# Side-chain replacements in a nanobody against a YdhG-like domain-containing protein

How does a binder cover exposed hydrophobic side chains without leaving their polar neighbours short of hydrogen bonds? This site on a YdhG-like domain-containing protein poses that problem. Built mostly from strands and loops, it mixes tyrosine, phenylalanine and isoleucine with histidines, amides, hydroxyls and positive charges.

The target sequence: MTPTALPPITDPIGDYIAAQSVDMQPRLYEVYQAIASVLPDATEKMSYGIPTFWQGRNLIHFAAFTRHIGIYPGSKAIEAFNDRLTEYKTSKGTIQIPNDKPLPLGLIKELAQWSKEHNAR

The starting nanobody: EVQLVESGGGLVQPGGSLTLSCAASGSISDYPALAWYRQAPGKKRELVAGILFYDDKVYADSVKGRFTISRDNAKNSVYLQMNSLRAEDTAVYYCAVFRDDGDNKEHWGQGTLVTVSS

Here is the predicted structure of the unmutated complex.
Amino acid sequence: MTPTALPPITDPIGDYIAAQSVDMQPRLYEVYQAIASVLPDATEKMSYGIPTFWQGRNLIHFAAFTRHIGIYPGSKAIEAFNDRLTEYKTSKGTIQIPNDKPLPLGLIKELAQWSKEHNAR
Amino acid sequence: EVQLVESGGGLVQPGGSLTLSCAASGSISDYPALAWYRQAPGKKRELVAGILFYDDKVYADSVKGRFTISRDNAKNSVYLQMNSLRAEDTAVYYCAVFRDDGDNKEHWGQGTLVTVSS
Repeated sequence: MTPTALPPITDPIGDYIAAQSVDMQPRLYEVYQAIASVLPDATEKMSYGIPTFWQGRNLIHFAAFTRHIGIYPGSKAIEAFNDRLTEYKTSKGTIQIPNDKPLPLGLIKELAQWSKEHNAR
Repeated sequence: EVQLVESGGGLVQPGGSLTLSCAASGSISDYPALAWYRQAPGKKRELVAGILFYDDKVYADSVKGRFTISRDNAKNSVYLQMNSLRAEDTAVYYCAVFRDDGDNKEHWGQGTLVTVSS
């Protein structure tokens, strides 16, 4: 999957990804596709300047940083997945996926689905 | 209900520095997102800097390397250190806090004017 396959220019998440470094765009698109695949009813938008999936409430966000991708599924999701997040740096609201590690797409999907089941309206 | 009051704006020469402060009337420790926005005359309000999800800091491209956002939960305050100021930084600066996991409530201050002029 390449950046040239991104959604139309008026798509806010597509625009966000296109603005990142060329090397990171395929990786960000994989994160986007993984989350979108399990949240078909969510609105895709920007909140706080970052990609957001919303369904009555914000469900999950992601963002690119110099050395990692941040995944933000909500603090309760991070607590619930604590035993499965031991290889990643985490905080109350953040999971950091280092740019030099394989993307845990299955785990990201599960986090998104968990947030939908517990937070969506 | 939290109320936000910004201070520290004023007139400053290009290349100068200012520190903006945002005092909250109550605890900000439960707000996962804290931000500074600005609005110049005739322009849309834009994000300047944010502290997202308690930890991650984001900055508009135009201010990266010049501005630093911080928080002090004990003082219920958010700060914006602005260095190497330019004329295009002239705007009204607004402090905001956002809940992300509940009502999605937003609380905004009244704004503080920053003018960068020789």

All structures and binding outcomes here are computational estimates, and none has been measured. Residues are numbered sequentially along each chain, not by an antibody scheme. Each step makes one replacement in the incumbent, the best design so far, and is judged against it.

Step 1. Leu52Thr, in the binder's CDR2 loop, is worth a look because it is predicted to impair binding greatly. Leucine rests against the target's Tyr48 and Ile50, whereas the threonine variant cannot be placed reliably on the target. A shorter, more polar side chain probably covers this hydrophobic patch poorly. The starting design remains the incumbent.

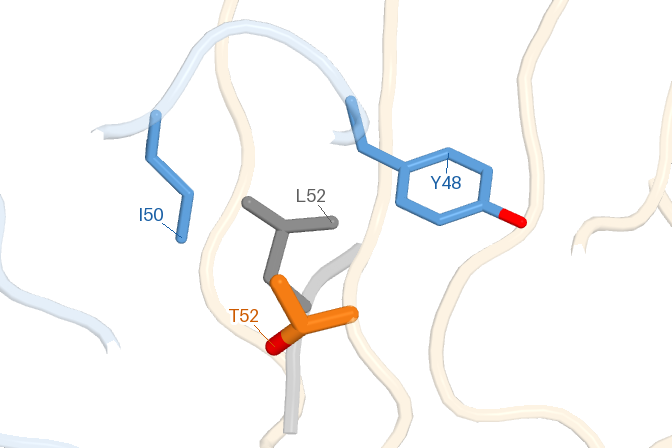
Leu52Thr beside target Tyr48 and Ile50, with the old side chain gray, the new one orange and target residues blue. Throughout, dashed lines are the polar contacts of just the one model drawn; the description keeps to bonds found in a majority of the models.

Step 2. The sequence containing Gly102Glu, in CDR3, is predicted to bind about as tightly as the incumbent. Glycine's backbone hydrogen bonds to target Arg57, which the glutamate only grazes. Binder Asp56 meanwhile gains hydrogen bonds to target His68 and Gln96, perhaps offsetting the loss. Glycine stays.

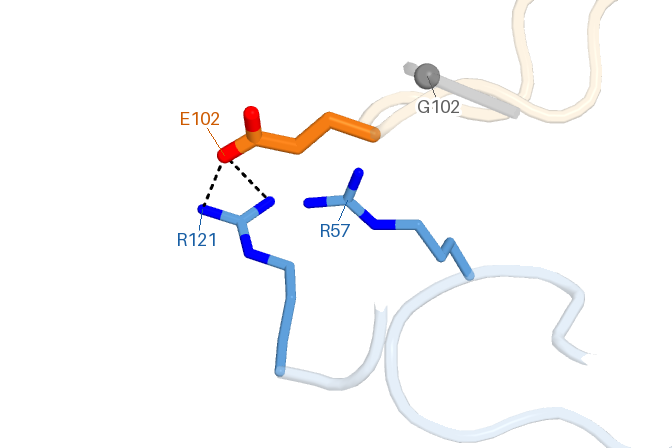
Gly102Glu with target Arg57 and Arg121.

Step 3. The short version for Asp101Lys, in CDR3: worse predicted binding. Neither side chain holds a steady contact with the target, yet the binder shifts. Its Leu52 leaves target Tyr48, its Phe53 leaves target Gly93, and its Asp100 loses a hydrogen bond to target His61. The charge reversal may act indirectly, by changing how the loop sits, and it is not kept.

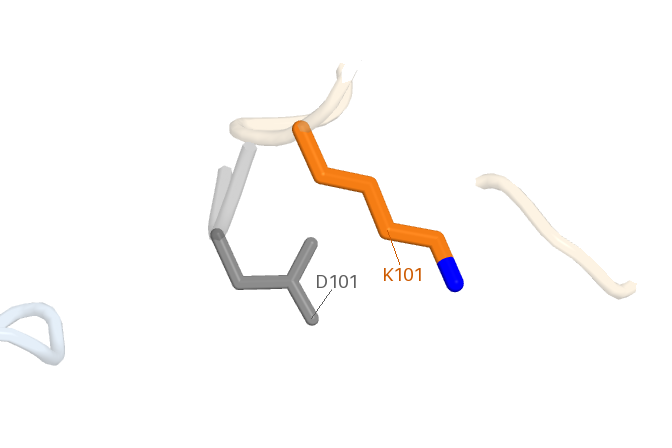
Asp101Lys, with the old binder laid onto the new pose and no target residue near enough to draw.

Step 4. Val58Ile, in CDR2, merits a look because it hardly moves predicted binding. Both side chains lie against target Phe65, so the extra carbon seems to add little. A new hydrogen bond from binder Asp56 to target Gln96 brings no clear benefit, and valine stays.

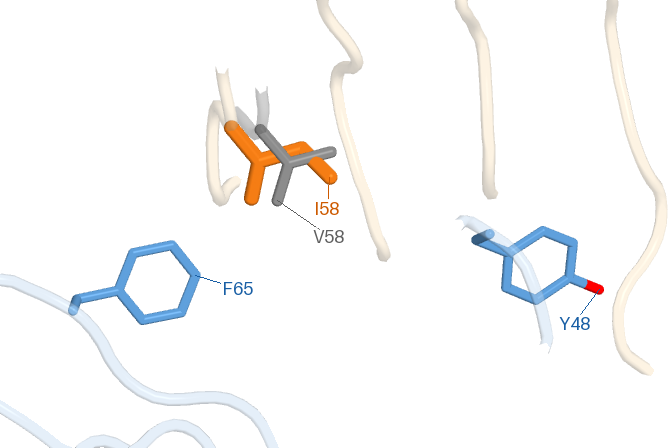
Val58Ile with target Tyr48 and Phe65.

Step 5. The sequence containing Asp56Met, in CDR2, is expected to bind more loosely. Aspartate sits against target Phe65 and Tyr72 and hydrogen bonds to the latter. Methionine yields no trustworthy model of the complex, so blaming the missing carboxylate is only an inference. The incumbent stands.

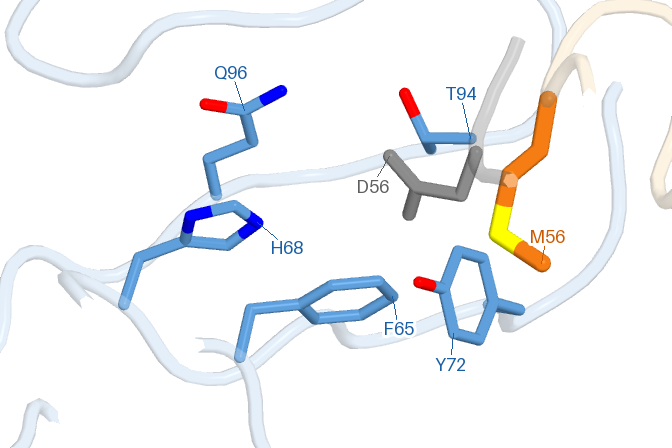
Asp56Met with target Phe65, His68, Tyr72, Thr94 and Gln96.

Step 6. The short version for Asp56Ile: much worse predicted binding. Again the binder's placement is uncertain. Isoleucine's side chain cannot reproduce the hydrogen bond to target Tyr72, which suggests that nearby aromatic rings do not make this a simple hydrophobic pocket. Aspartate stays.

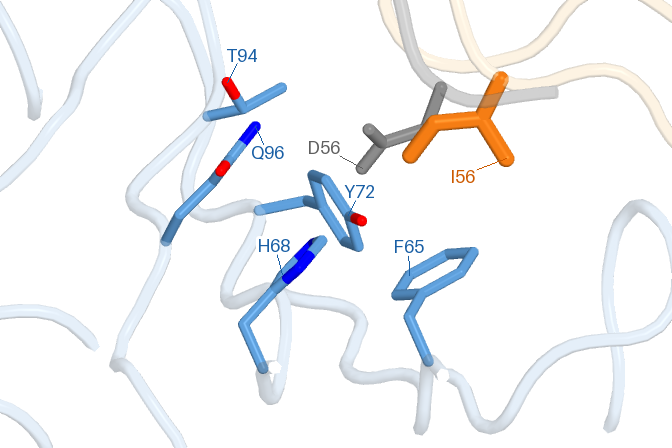
Asp56Ile with target Phe65, His68, Tyr72, Thr94 and Gln96.

Step 7. Phe53Val, in CDR2, deserves attention because it sharply impairs predicted binding. The phenyl ring nestles among target Tyr48, His61, Tyr72 and Gly93, while valine gives no dependable bound arrangement. It is presumably too small to span that surface, and the incumbent keeps phenylalanine.

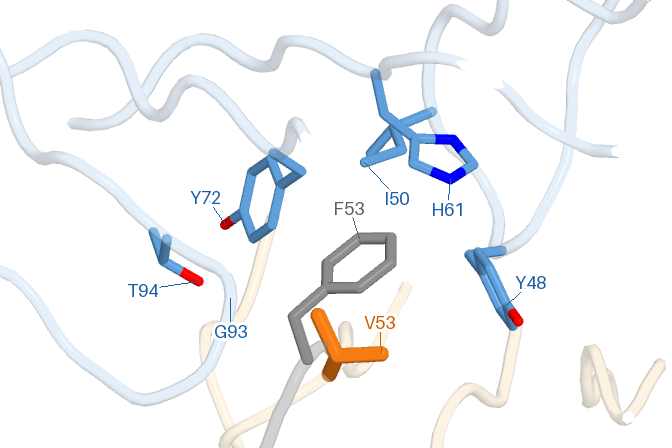
Phe53Val with target Tyr48, Ile50, His61, Tyr72, Gly93 and Thr94.

Step 8. The sequence containing Tyr54Gly, in CDR2, is predicted to bind more tightly. Tyrosine leans on target Lys92, and glycine makes no lasting contact. However, binder Asp30 now forms a salt bridge with that lysine, the backbone of binder Phe53 hydrogen bonds to target Thr94, and binder Asp56 bonds to target His68. Losing the ring, or gaining glycine's backbone freedom, may let these residues settle into place. This design becomes the incumbent.

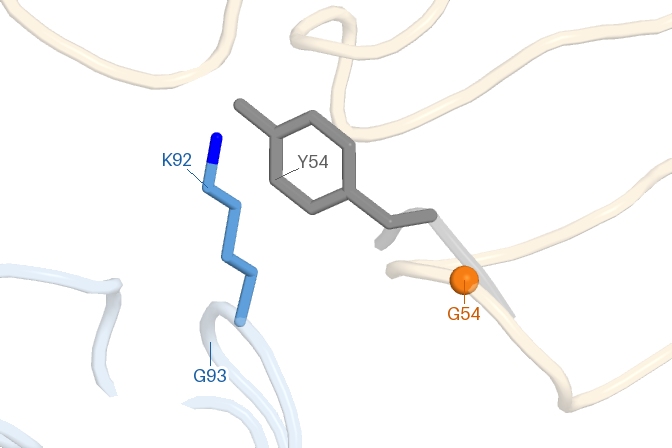
Tyr54Gly with target Lys92 and Gly93.

Step 9. The short version for Val58Leu: likely no change in computed binding. Leucine meets target Phe65 just as valine and isoleucine do, so this contact appears tolerant of different aliphatic shapes. Valine is retained.

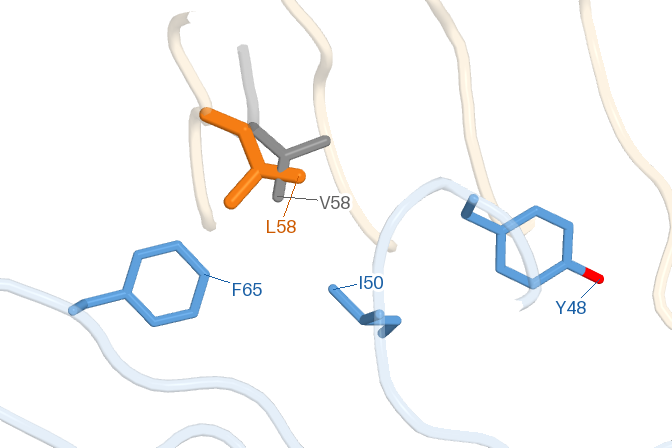
Val58Leu with target Tyr48, Ile50 and Phe65.

Step 10. Pro32Asp, in CDR1, is worth a look because it greatly improves predicted binding. Neither residue steadily touches the target, and the salt bridge between binder Asp30 and target Lys92 disappears, so the contacts do not explain the gain. Releasing proline's constraint on the loop backbone is one possibility. Asp32 joins Gly54 in the incumbent.

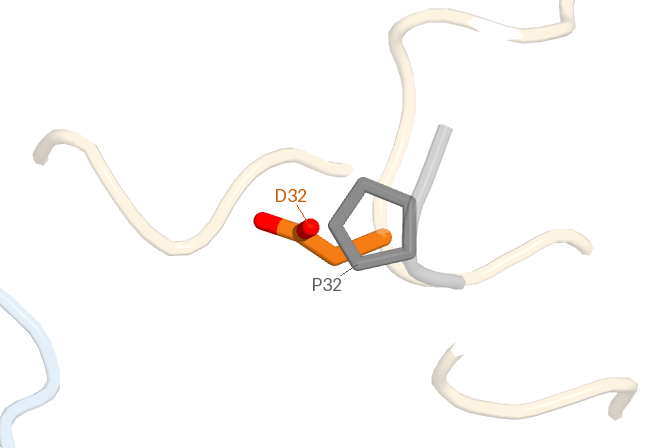
Pro32Asp, with no target residue close enough to draw.

Step 11. The sequence containing Asp56Leu is predicted to bind more loosely. In this incumbent, aspartate touches target Phe65 and hydrogen bonds to target His68, Tyr72 and Gln96. Leucine keeps only the Phe65 contact. Binder Phe53 also loses its packing against target Tyr48 and Gly93 and its backbone hydrogen bond to target Ser91, so the polar network may help position CDR2. Leucine is dropped.

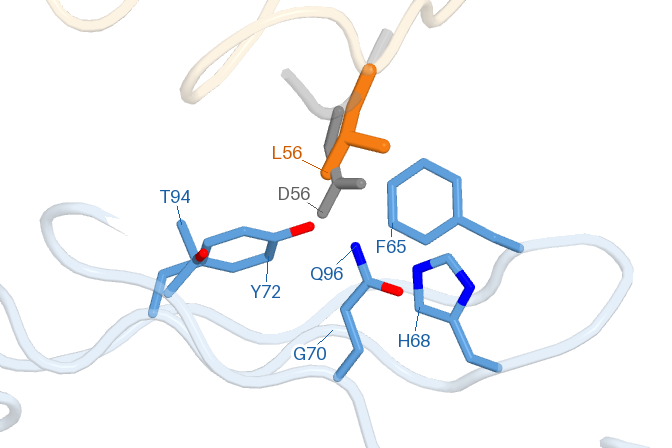
Asp56Leu with target Phe65, His68, Gly70, Tyr72, Thr94 and Gln96.

Step 12. The short version for Ala33Val, in CDR1: better predicted binding. Both residues contact target Tyr48, and the larger valine may fit against the ring more fully, although binder Leu52 and Phe53 lose touch with it. Binder Asp101 gains a hydrogen bond to the backbone of target Ser75, which could also contribute. Val33 is carried forward in the incumbent.

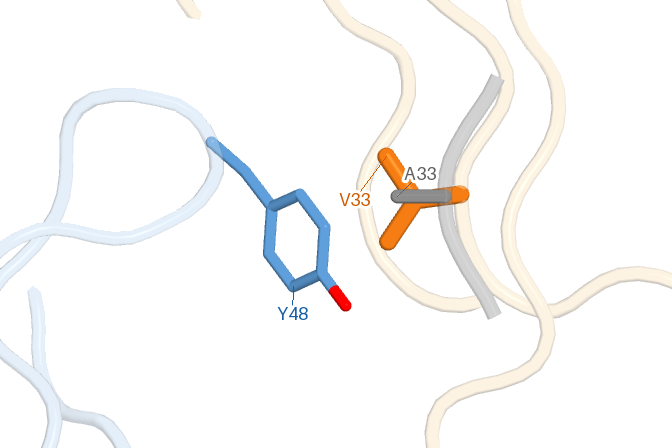
Ala33Val with target Tyr48.

Step 13. Asn104Lys, in CDR3, merits attention because it leaves predicted binding about level. Asparagine hydrogen bonds to the backbone of target Asn58, whereas lysine lies against target Tyr48. Binder Asp100 also stops packing against target His61. The exchange seems roughly even, and asparagine stays.

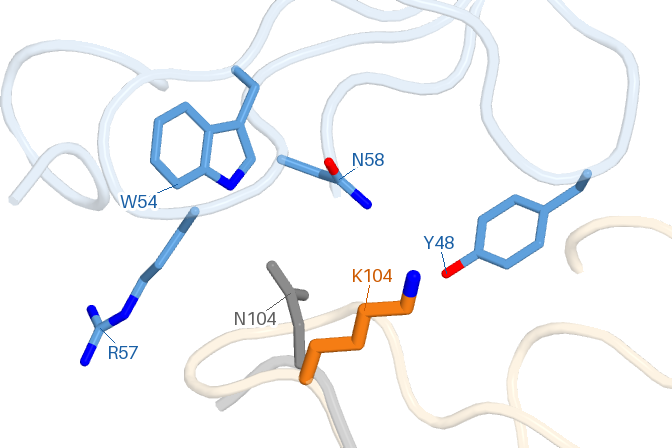
Asn104Lys with target Tyr48, Trp54, Arg57 and Asn58.

Step 14. The sequence containing Asp56Phe is expected to bind less tightly. The ring reaches target Phe65, His68, Tyr72, Thr94 and Gln96 but makes none of aspartate's hydrogen bonds. Binder Leu52 regains target Tyr48, and binder Phe53 trades target Gly93 for Thr94. Broader packing apparently cannot repay the cost of covering polar groups without bonding to them. The incumbent is unchanged.

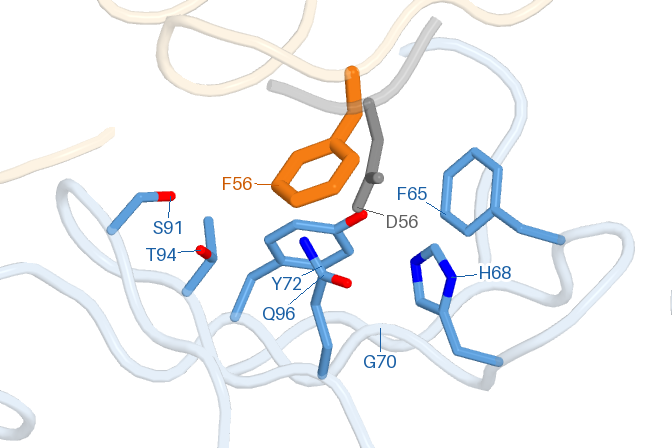
Asp56Phe with target Phe65, His68, Gly70, Tyr72, Ser91, Thr94 and Gln96.

Step 15. The short version for Asp56Ile, now in the current incumbent: worse predicted binding. Isoleucine still meets target Phe65 but gives up the hydrogen bonds, the likely cause. Binder Leu52 and Phe53 change partners as in step 14, and binder Asp100 loses its packing against target Asn58. The penalty is milder than in step 6, but aspartate again stays.

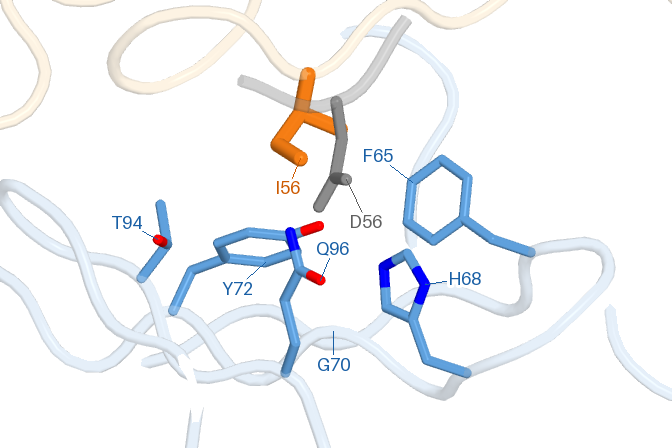
Asp56Ile with target Phe65, His68, Gly70, Tyr72, Thr94 and Gln96.

Step 16. Asn104Ile is worth a look because it scarcely alters predicted binding. Isoleucine merely brushes target Tyr48 and Asn58, forfeiting asparagine's hydrogen bond. Binder Asp100 loses its packing against target His61, and binder Gly102 its backbone bond to target Arg57. These CDR3 contacts seem to carry little weight, and the incumbent stands.

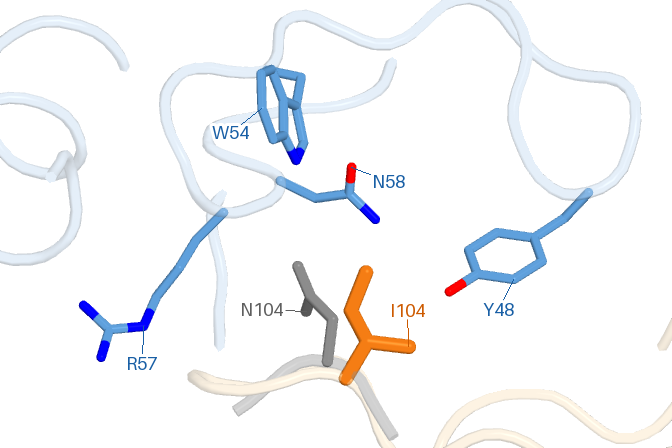
Asn104Ile with target Tyr48, Trp54, Arg57 and Asn58.

Step 17. The sequence containing Leu52Tyr is predicted to bind far more loosely. Leucine here touches target Ile50. Tyrosine keeps that contact, adds target Tyr48 and hydrogen bonds to its backbone. However, Leu47 in the binder's framework loses target Tyr48, and binder Asp101 loses its hydrogen bonds to target Ser75. The bulky ring may make local gains at the expense of the wider fit. Leucine stays.

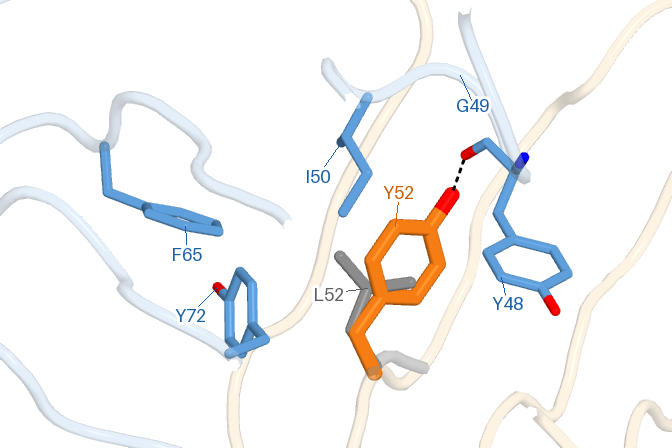
Leu52Tyr with target Tyr48, Gly49, Ile50, Phe65 and Tyr72.

Step 18. The short version for Asp55Ile, in CDR2: little expected change in binding. A hydrogen bond to target Ser91 becomes a packing contact. The backbone of binder Ser29 gains a hydrogen bond to target Lys92, while binder Asp103 loses its salt bridge with target Arg57. Unlike its neighbour Asp56, binder Asp55 appears replaceable, though the incumbent keeps it.

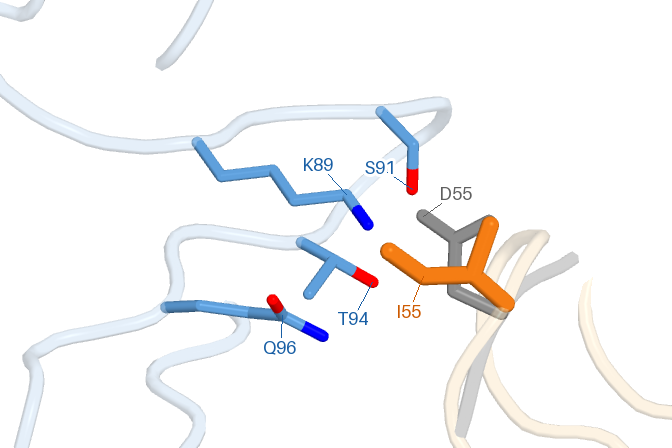
Asp55Ile with target Lys89, Ser91, Thr94 and Gln96.

Step 19. Lys57Ile, in CDR2, deserves a look because it leaves predicted binding much as it is. Either side chain only skims target Phe65, which probably explains why removing the charge matters so little. Lysine stays.

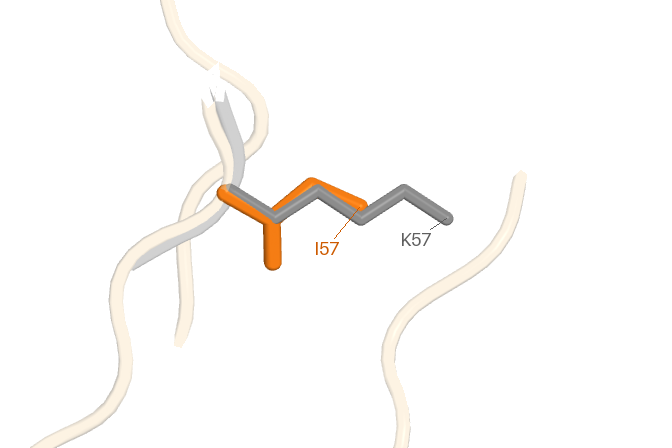
Lys57Ile, with no target residue close enough to draw.

The best design overall is the incumbent from step 12, carrying Pro32Asp, Ala33Val and Tyr54Gly. It is predicted to bind far better than the start, and its interface is modelled with confidence.

Its sequence: EVQLVESGGGLVQPGGSLTLSCAASGSISDYDVLAWYRQAPGKKRELVAGILFGDDKVYADSVKGRFTISRDNAKNSVYLQMNSLRAEDTAVYYCAVFRDDGDNKEHWGQGTLVTVSS

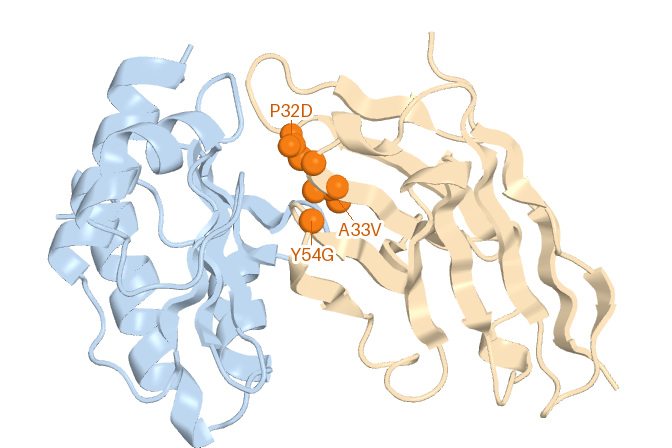
The whole final complex, with the target pale blue, the binder pale orange and side chains that differ from the start as orange spheres.

The predictions favor a binder that fits hydrophobic side chains closely around the target's rings. Binder Val33, Leu47 and Phe98 gather at target Tyr48, with valine preferred to alanine at position 33. Binder position 52, against target Ile50, favors a medium aliphatic side chain over threonine or tyrosine. Position 53 favors a large aromatic ring against target His61, Tyr72 and Gly93, while position 58 accepts valine, isoleucine or leucine beside target Phe65.

The clearest polar preference is for binder Asp56, whose carboxylate bonds to target His68, Tyr72 and Gln96. Binder Asp100 similarly engages target Tyr48, Asn58 and His61, although it is never replaced, so its importance, like that of binder Leu47 and Phe98, is inferred from contacts alone. The predictions also favor glycine at binder position 54 and aspartate at 32, possibly for loop shape, and are largely indifferent to the replacements tried at 55, 57, 102 and 104. They argue against a hydrophobic residue at 56, a small one at 53, a marked change in size or polarity at 52, and lysine in place of Asp101.